Minibinder mutations against a putative 3-methyladenine DNA glycosylase

This site on a putative 3-methyladenine DNA glycosylase from Chloroflexota mixes aliphatic and aromatic side chains with charged ones. A binder has to cover the greasy surface while leaving nearby charges with water or a polar partner. All structures and mutation effects here are inferred from computer predictions, and none is measured.

Target sequence: MKKLDRNFFDRPTLTVSRELLGKKIVKIENDGSYYSGIINEVEAYIGETDKACHARVGLTERTKTLYDEAGTLYIYLIYGMYWMLNIVTESKGFPAAILIRSIIPTHGIDMMINNRHQSIAQLTNGPAKFTKAFNIDKSWNGYNICSKTSKIFVTSDTSVNKFLTKYNPRKGINNTPEPWRSLAWNISYHST

Starting binder, 63 residues: MTFGDELVDLFIKFADKDDDEKFIKYFNQILKKHGISESFWKPILVFMLNYRKYQVKRLKRKR

Folding the sequences together gives this model.
């Protein structure tokens, strides 16, 4: 398995977003067991002027991770109960990231069931579902997925061809002003 | 193609290109094709023009 390096993530966020579809995200546990899944839905958040991005308020203690080097994880709590995993993109100092919203499980499914107690079809088809299934919480906030020894990473392997790519408004941003609310920066793969 | 699809495609195609005239031309063609108000989407055009300036500068620094 070849890990995607910083150069992959240090590119325009929408370009990276579209290219992440079909890649595998992997997490290795301390005992050598691992989770993996094919990324099939992402959302892009780009810059301080994106009214849906946390960085719209500028650099603060909370948002500082978004300004870090490409390949840094930005993990935050929403609704008091759900962990959202984002991968920082672009150059250090420019706040942009990609939220992983859904994956198709490929390995470690018994561990995911133990973590979520759901059918395979319902294990990882949502951003909080994904982080719960992979046993990911805020302890991974600020983690570099591009290091040689990283335990969370994305592989260069592409296991899927010929899916239909769909573009929709981002989810859960009902209070975001137009036209930012309507921008089609939710990008997903669907089987034909 | 939906308006959303075409706007994302345009953004990706021109993200690091230093050709504002061509970008604005294609942006306006997409609006016209879909019968969409220019004034409503103007904040996105402004965002994209500024973002592209940043991307062009970033690429020059990498050389």
């Amino acid at each position: 398995m070849k890990k995607l390096d910083r150069n992959f993530f240090d590119r325009p966020t929408l370009t990276v977003s579209r290219e992440l579809l079909g890649k595998k995200i992997v997490k290795i546990e301390n005992d050598g067991s691992y989770y993996s899944g094919i990324i099939n839905e992402v959302e892009a958040y780009i810059g301080e002027t994106d009214k849906a991005c946390h960085a719209r308020v500028g650099l603060t203690e909370r948002t500082k991770t978004l300004y870090d080097e490409a390949g840094t994880l930005y993990i935050y709590l929403i609704y008091g109960m759900y962990w959202m995993l984002n991968i920082v993109t672009e150059s250090k100092g420019f706040p942009a990231a990609i939220l992983i919203r859904s994956i198709i499980p490929t390995h470690g499914i018994d561990m995911m069931i133990n973590n979520r107690h759901q059918s395979i079809a319902q294990l990882t088809n949502g951003p909080a579902k994904f982080t719960k299934a992979f046993n990911i919480d805020k302890s991974w906030n600020g983690y570099n997925i591009c290091s040689k020894t990283s335990k969370i990473f994305v592989t260069s392997d592409t296991s899927v061809n010929k899916f239909l790519t769909k573009y929709n408004p981002r989810k859960g941003i009902n209070n975001t002003p137009e036209p930012w609310r309507s921008l089609a920066w939710n990008i997903s793969y669907h089987s034909t | 193609m939906t308006f959303g699809d075409e706007l994302v495609d345009l953004f990706i195609k021109f993200a690091d290109k230093d050709d504002d005239e061509k970008f604005i031309k294609y942006f306006n063609q997409i609006l016209k094709k879909h019968g969409i108000s220019e004034s409503f989407w103007k904040p996105i055009l402004v965002f994209m023009l500024n973002y592209r300036k940043y991307q062009v500068k970033r690429l020059k620094r990498k050389r």

Binder helix 1 lies along target P12, L14, T15, R18 and Y167. Helix 3 runs from target P179 and W180 past I46 to E90 and D10. Each variant mutates the best design so far, initially the starting binder, and is compared with it.

Q55N shortens a helix 3 glutamine that hydrogen bonds to target E90. The predicted effect is neutral, and Q55 stays. The asparagine only grazes target P12 and E90, while binder Y54 gains a hydrogen bond to the backbone of target S91, which may offset the loss.

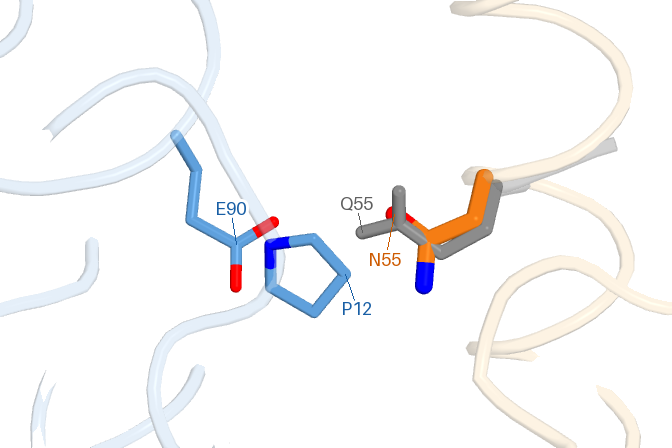
Q55N near target P12 and E90, with the old side chain gray, the new one orange and target residues blue. These views use one predicted model apiece and draw its polar contacts as dashes; some don't hold up in repeat predictions, and the text doesn't count them.

L7Y, F11Y and F40Q come together. L7 brushes target L183, F11 rests on target L14 and W185, and F40 covers target E178 and P179. The variant ranks far worse and is dropped. Y7 reaches target L183 and W185, but Y11 keeps only L14 and Q40 scarcely meets P179. Added polarity on nonpolar surface may be responsible, though the mutations are not separated.

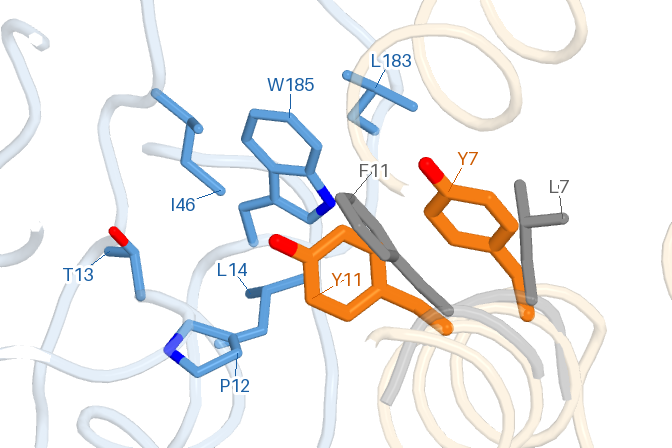
F11Y and L7Y with target P12, L14, L183 and W185.

Y51M, Y54W and Q55M alter neighboring helix 3 positions. Y51 sits against target I46, E90 and F94, Y54 touches F94, and both Y51 and Q55 hydrogen bond to E90. The set is predicted to be strongly deleterious and is discarded. No reliable placement emerges, so new contacts are unknown. Methionine cannot reproduce either bond to the carboxylate, a possible cause.

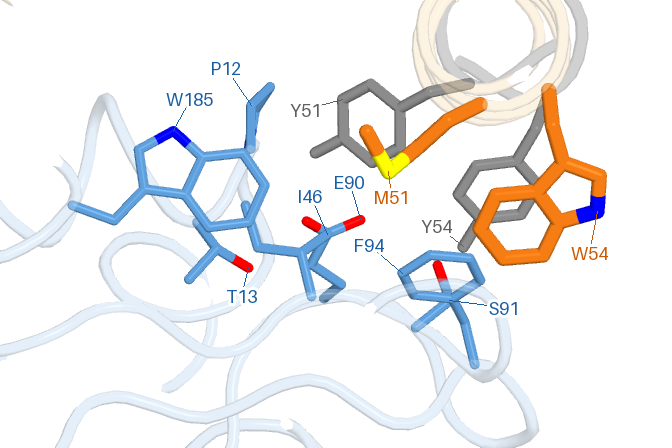
Y51M and Y54W laid onto the earlier design's pose, near target I46, E90 and F94.

D9Y, Y51F and K62V replace the side chains that make polar bonds to target R18, E90 and D10, respectively. Predicted binding diminishes sharply, and the starting binder stays. The docking is too uncertain to read. Removing three polar anchors at once plausibly matters, but the value of the Y51 hydroxyl alone is unresolved.

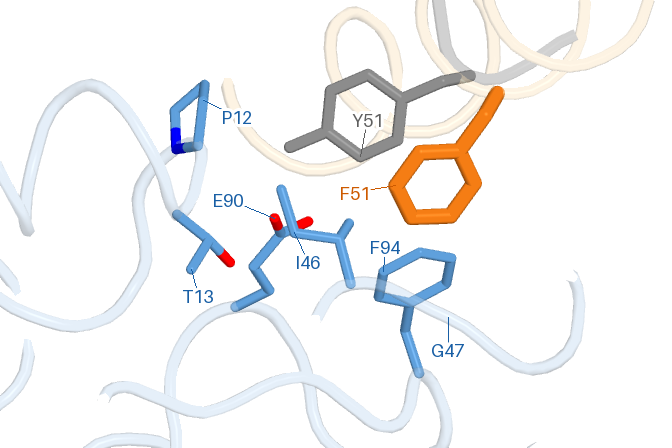
Y51F laid onto the earlier design's pose, near target I46, E90 and F94.

I12W enlarges a helix 1 residue nestled against target L14, T15 and R18. The predicted effect is strongly negative, so I12 remains. The tryptophan only skims T15 and R18. Although some contacts form elsewhere, binder F11 loses target W185 and binder A15 loses target P12, suggesting that the indole does not fit and shifts the helix.

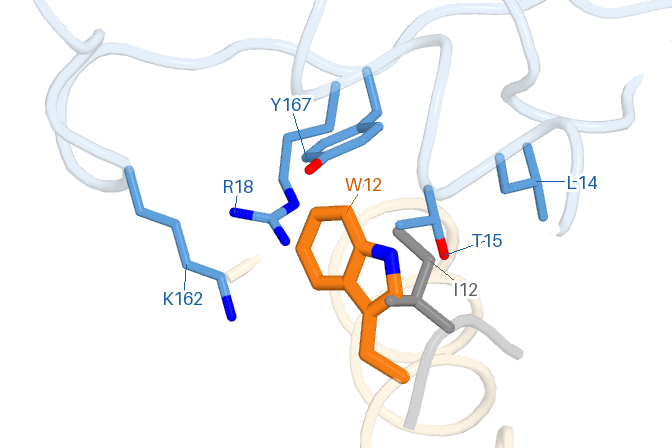
I12W with target L14, T15 and R18.

I12L revisits that position, alongside F47L and K62E. F47 contacts target I46, W180 and W185, and K62 pairs with target D10. This variant ranks much worse and is set aside. L12 keeps target L14 and T15 but not R18, L47 trades all three partners for target T49, and E62 has no stable partner. Lost aromatic packing and a like charge near D10 could both contribute.

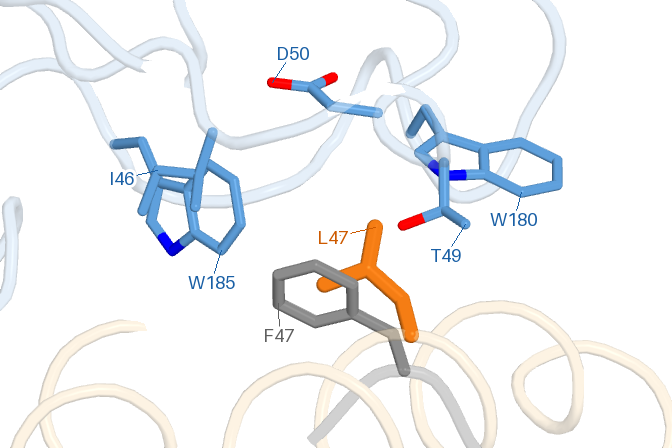
F47L with target I46, T49, W180 and W185.

G4F adds a ring to helix 1 where glycine just grazes target A184. It is predicted to be neutral and is not kept. F4 lies against target Y167, P169 and A184, but binder D5 loses Y167, so one contact may simply replace another.

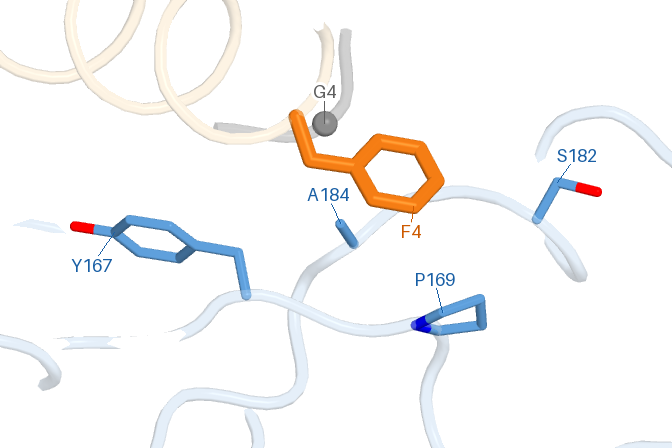
G4F with target Y167, P169 and A184.

D5I, D9L and Y54K change residues that touch target Y167, form a salt bridge with target R18 and rest on target F94, respectively. The combination is predicted to be deleterious and is not adopted. I5 retains Y167, but L9 and K54 make only glancing contacts, and binder F11 loses target W185. The missing ion pair and ring are both plausible costs.

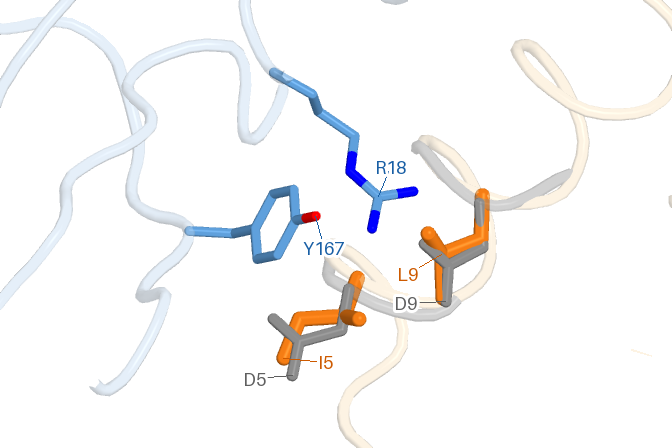
D9L and D5I with target R18 and Y167.

Q55R puts a long, positive side chain in place of the glutamine bonded to target E90. It is predicted to boost binding and becomes the best design so far. R55 forms a salt bridge with E90 and lies against target P12. Arginine probably suits this spot by combining a complementary charge with enough length to cover the proline.

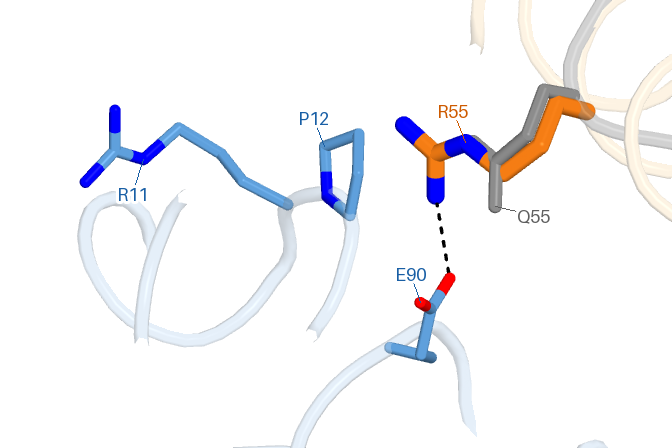
Q55R with target R11, P12 and E90.

W41H, F47N and R55S shrink three helix 3 side chains. W41 covers target P179, S182 and L183, F47 meets target I46, W180 and W185, and R55 engages target P12 and E90. The predicted effect is strongly negative, and the Q55R design stands. The binder has no dependable placement, perhaps because two large nonpolar contacts and a salt bridge go together.

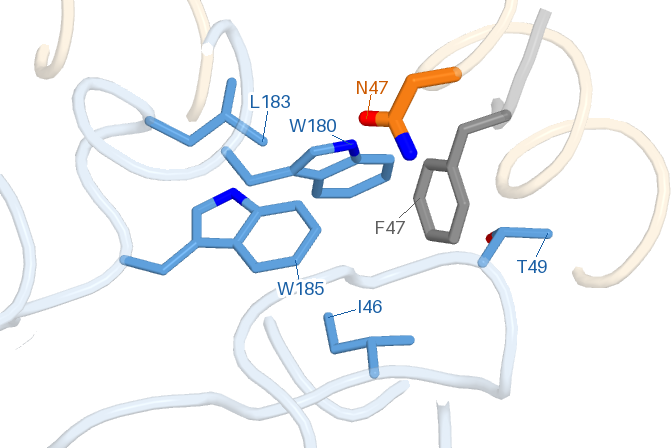
F47N with target I46, W180 and W185.

F11M swaps the ring against target L14 and W185 for a flexible thioether. The variant ranks about the same, and F11 is retained. Methionine keeps both partners, suggesting that nonpolar bulk suffices here without aromaticity.

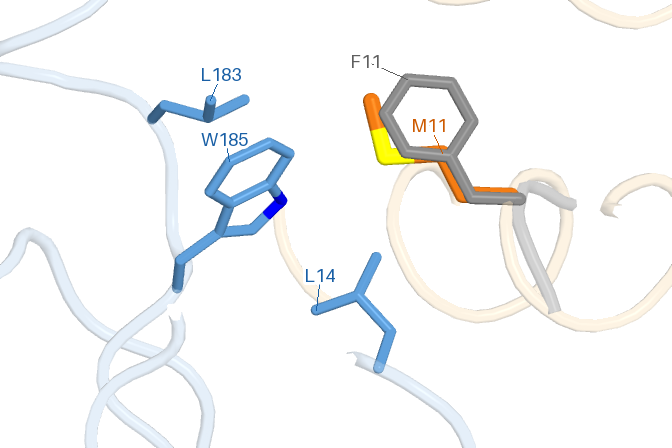
F11M with target L14, L183 and W185.

N50A trims a helix 3 residue with no persistent target contact. The predicted effect is neutral, so N50 stays. Alanine also has no partner, consistent with a position outside the interface.

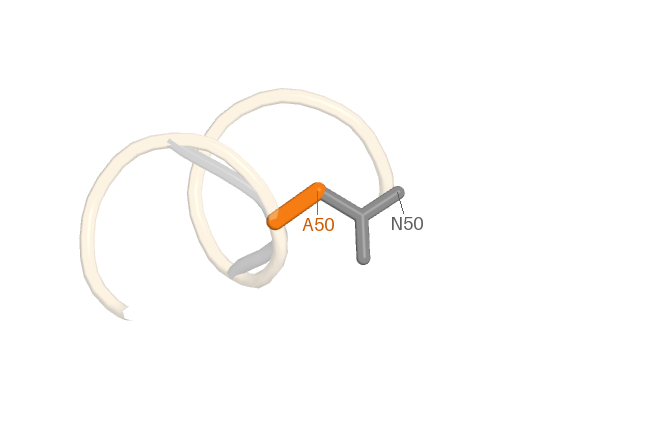
N50A, with no target residue close enough to be drawn.

F27H in helix 2 comes with S39E and R58Y in helix 3. F27 and S39 have no lasting target contact, and R58, paired with target D10 in the starting binder, now only brushes target S91 and K92. The set is predicted to be beneficial, and all three carry forward in the new best design so far. Y58 hydrogen bonds to D10 and lies against D10 and S91, while binder Y54 gains hydrogen bonds to target E90 and the S91 backbone. H27 and E39 still lack partners. The tyrosine network is a plausible explanation, but no mutation is isolated.

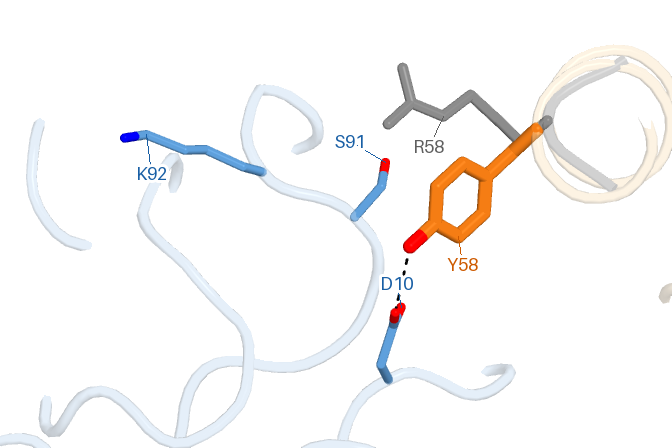
R58Y with target D10, S91 and K92.

G4L replaces the glycine, now lightly touching target Y167 and A184. It ranks worse, and G4 remains. Leucine settles against both residues, so the contacts do not explain the decline. Nor does size alone, since the larger phenylalanine is tolerated in the starting binder.

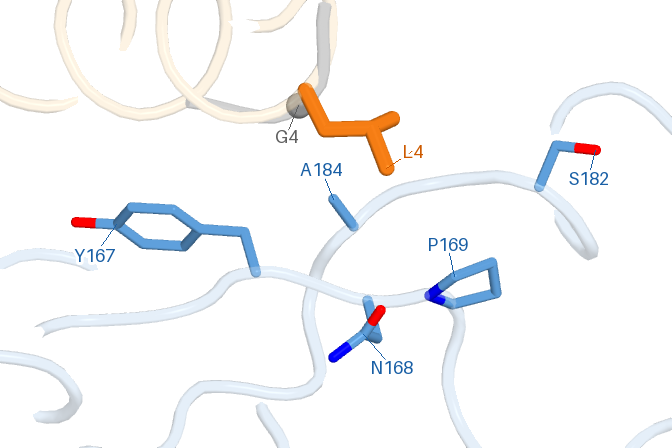
G4L with target Y167, P169 and A184.

L7Q makes a residue that skims target L183 polar. Predicted binding is essentially unchanged, and the mutation is not kept. Q7 has no regular partner, and binder F11 loses target W185, so neither contact appears essential by itself.

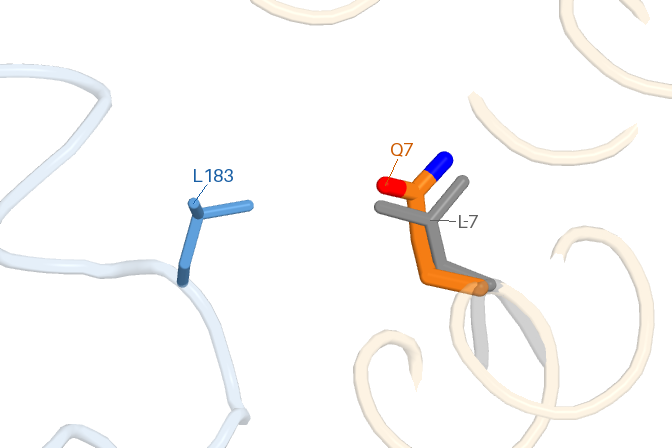
L7Q beside target L183.

K62Q removes the charge from the lysine paired with target D10. It is predicted to be neutral, and K62 stays. Glutamine only grazes D10. This salt bridge near the binder's end may add little, especially with Y58 also bonded to D10.

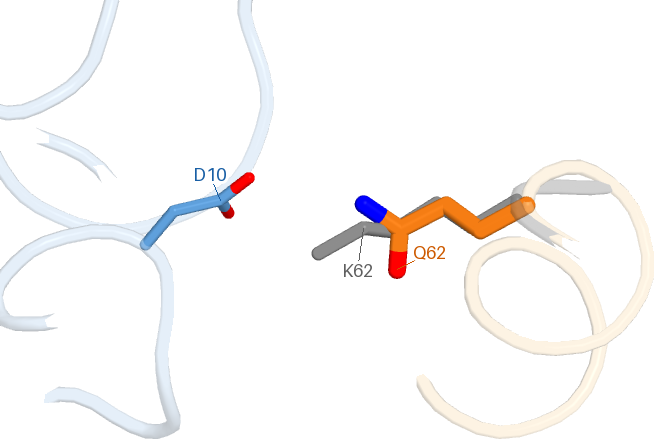
K62Q beside target D10.

G4I, D16W and R55W add nonpolar bulk. G4 lightly touches target Y167 and A184, the loop residue D16 brushes target P12, and R55 covers P12 and pairs with target E90. The variant ranks far worse and is dropped. I4 presses on Y167 and A184, both tryptophans meet P12, and W55 also touches target R11 and hydrogen bonds to E90. However, the salt bridge is gone, and binder F11, A15 and W41 each lose a partner. Crowding around P12 may displace the binder.

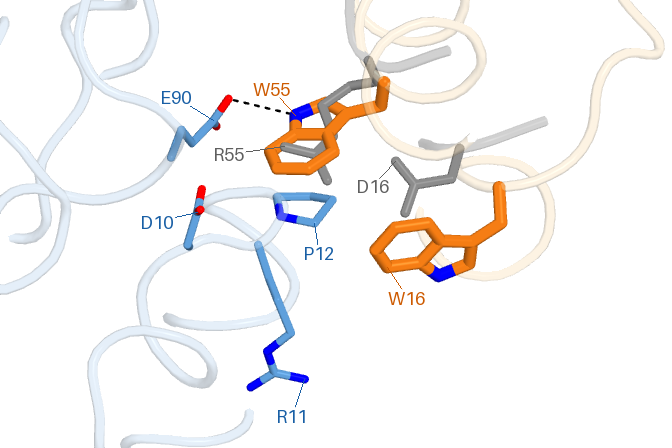
R55W and D16W with target R11, P12 and E90.

L7Y, now alone, replaces the leucine at the edge of target L183. The predicted effect is neutral, and L7 is retained. Y7 holds no steady contact. Binder F11 gains target I46 and binder D16 gains target P12, while binder W41 loses target S182. This tolerance points toward F11Y or F40Q in the earlier triple mutant, although the background differs.

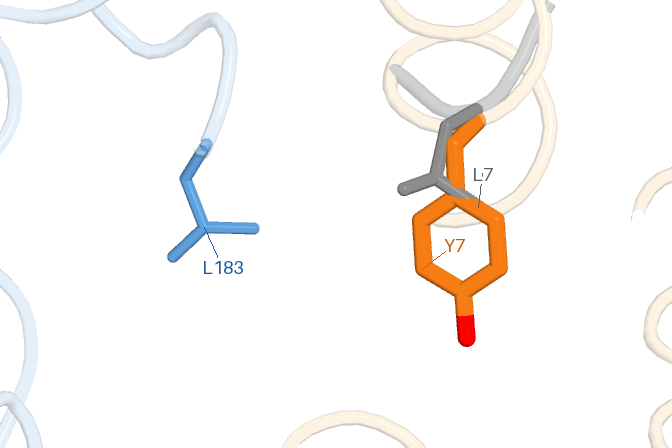
L7Y beside target L183.

The best design overall carries F27H, S39E, Q55R and R58Y. It ranks better than the starting binder, and its interface is predicted with confidence.

Final sequence: MTFGDELVDLFIKFADKDDDEKFIKYHNQILKKHGISEEFWKPILVFMLNYRKYRVKYLKRKR

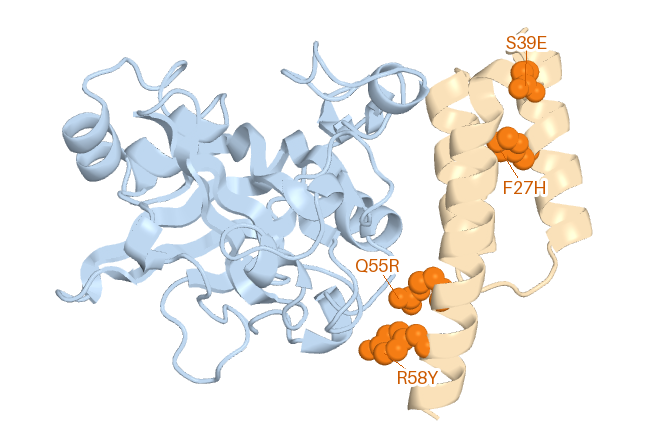
The final complex, with the target pale blue, the binder pale orange and side chains that differ from the start as orange spheres.

The predictions favor a nonpolar core with well-matched polar groups beside it. On helix 1, position 11 takes phenylalanine or methionine against target L14, and position 12 favors isoleucine over tryptophan. Binder V8 covers target Y167, and binder D9 pairs with target R18. On helix 3, F40, W41, I44 and F47 cover the target patch of P179, W180, L183, W185 and I46, although the evidence for keeping the rings comes only from combined mutations.

Around target D10, E90, S91 and F94, the predictions favor arginine at binder position 55, the one gain traced to a single mutation, with tyrosines at 51, 54 and 58 offering both packing and hydrogen bonds. Binder positions 7 and 50 tolerate the substitutions tried, and 62 can lose its charge. The changes to avoid are tryptophan at 12, leucine at 4, and combinations that strip the core's rings, remove several polar anchors or crowd target P12.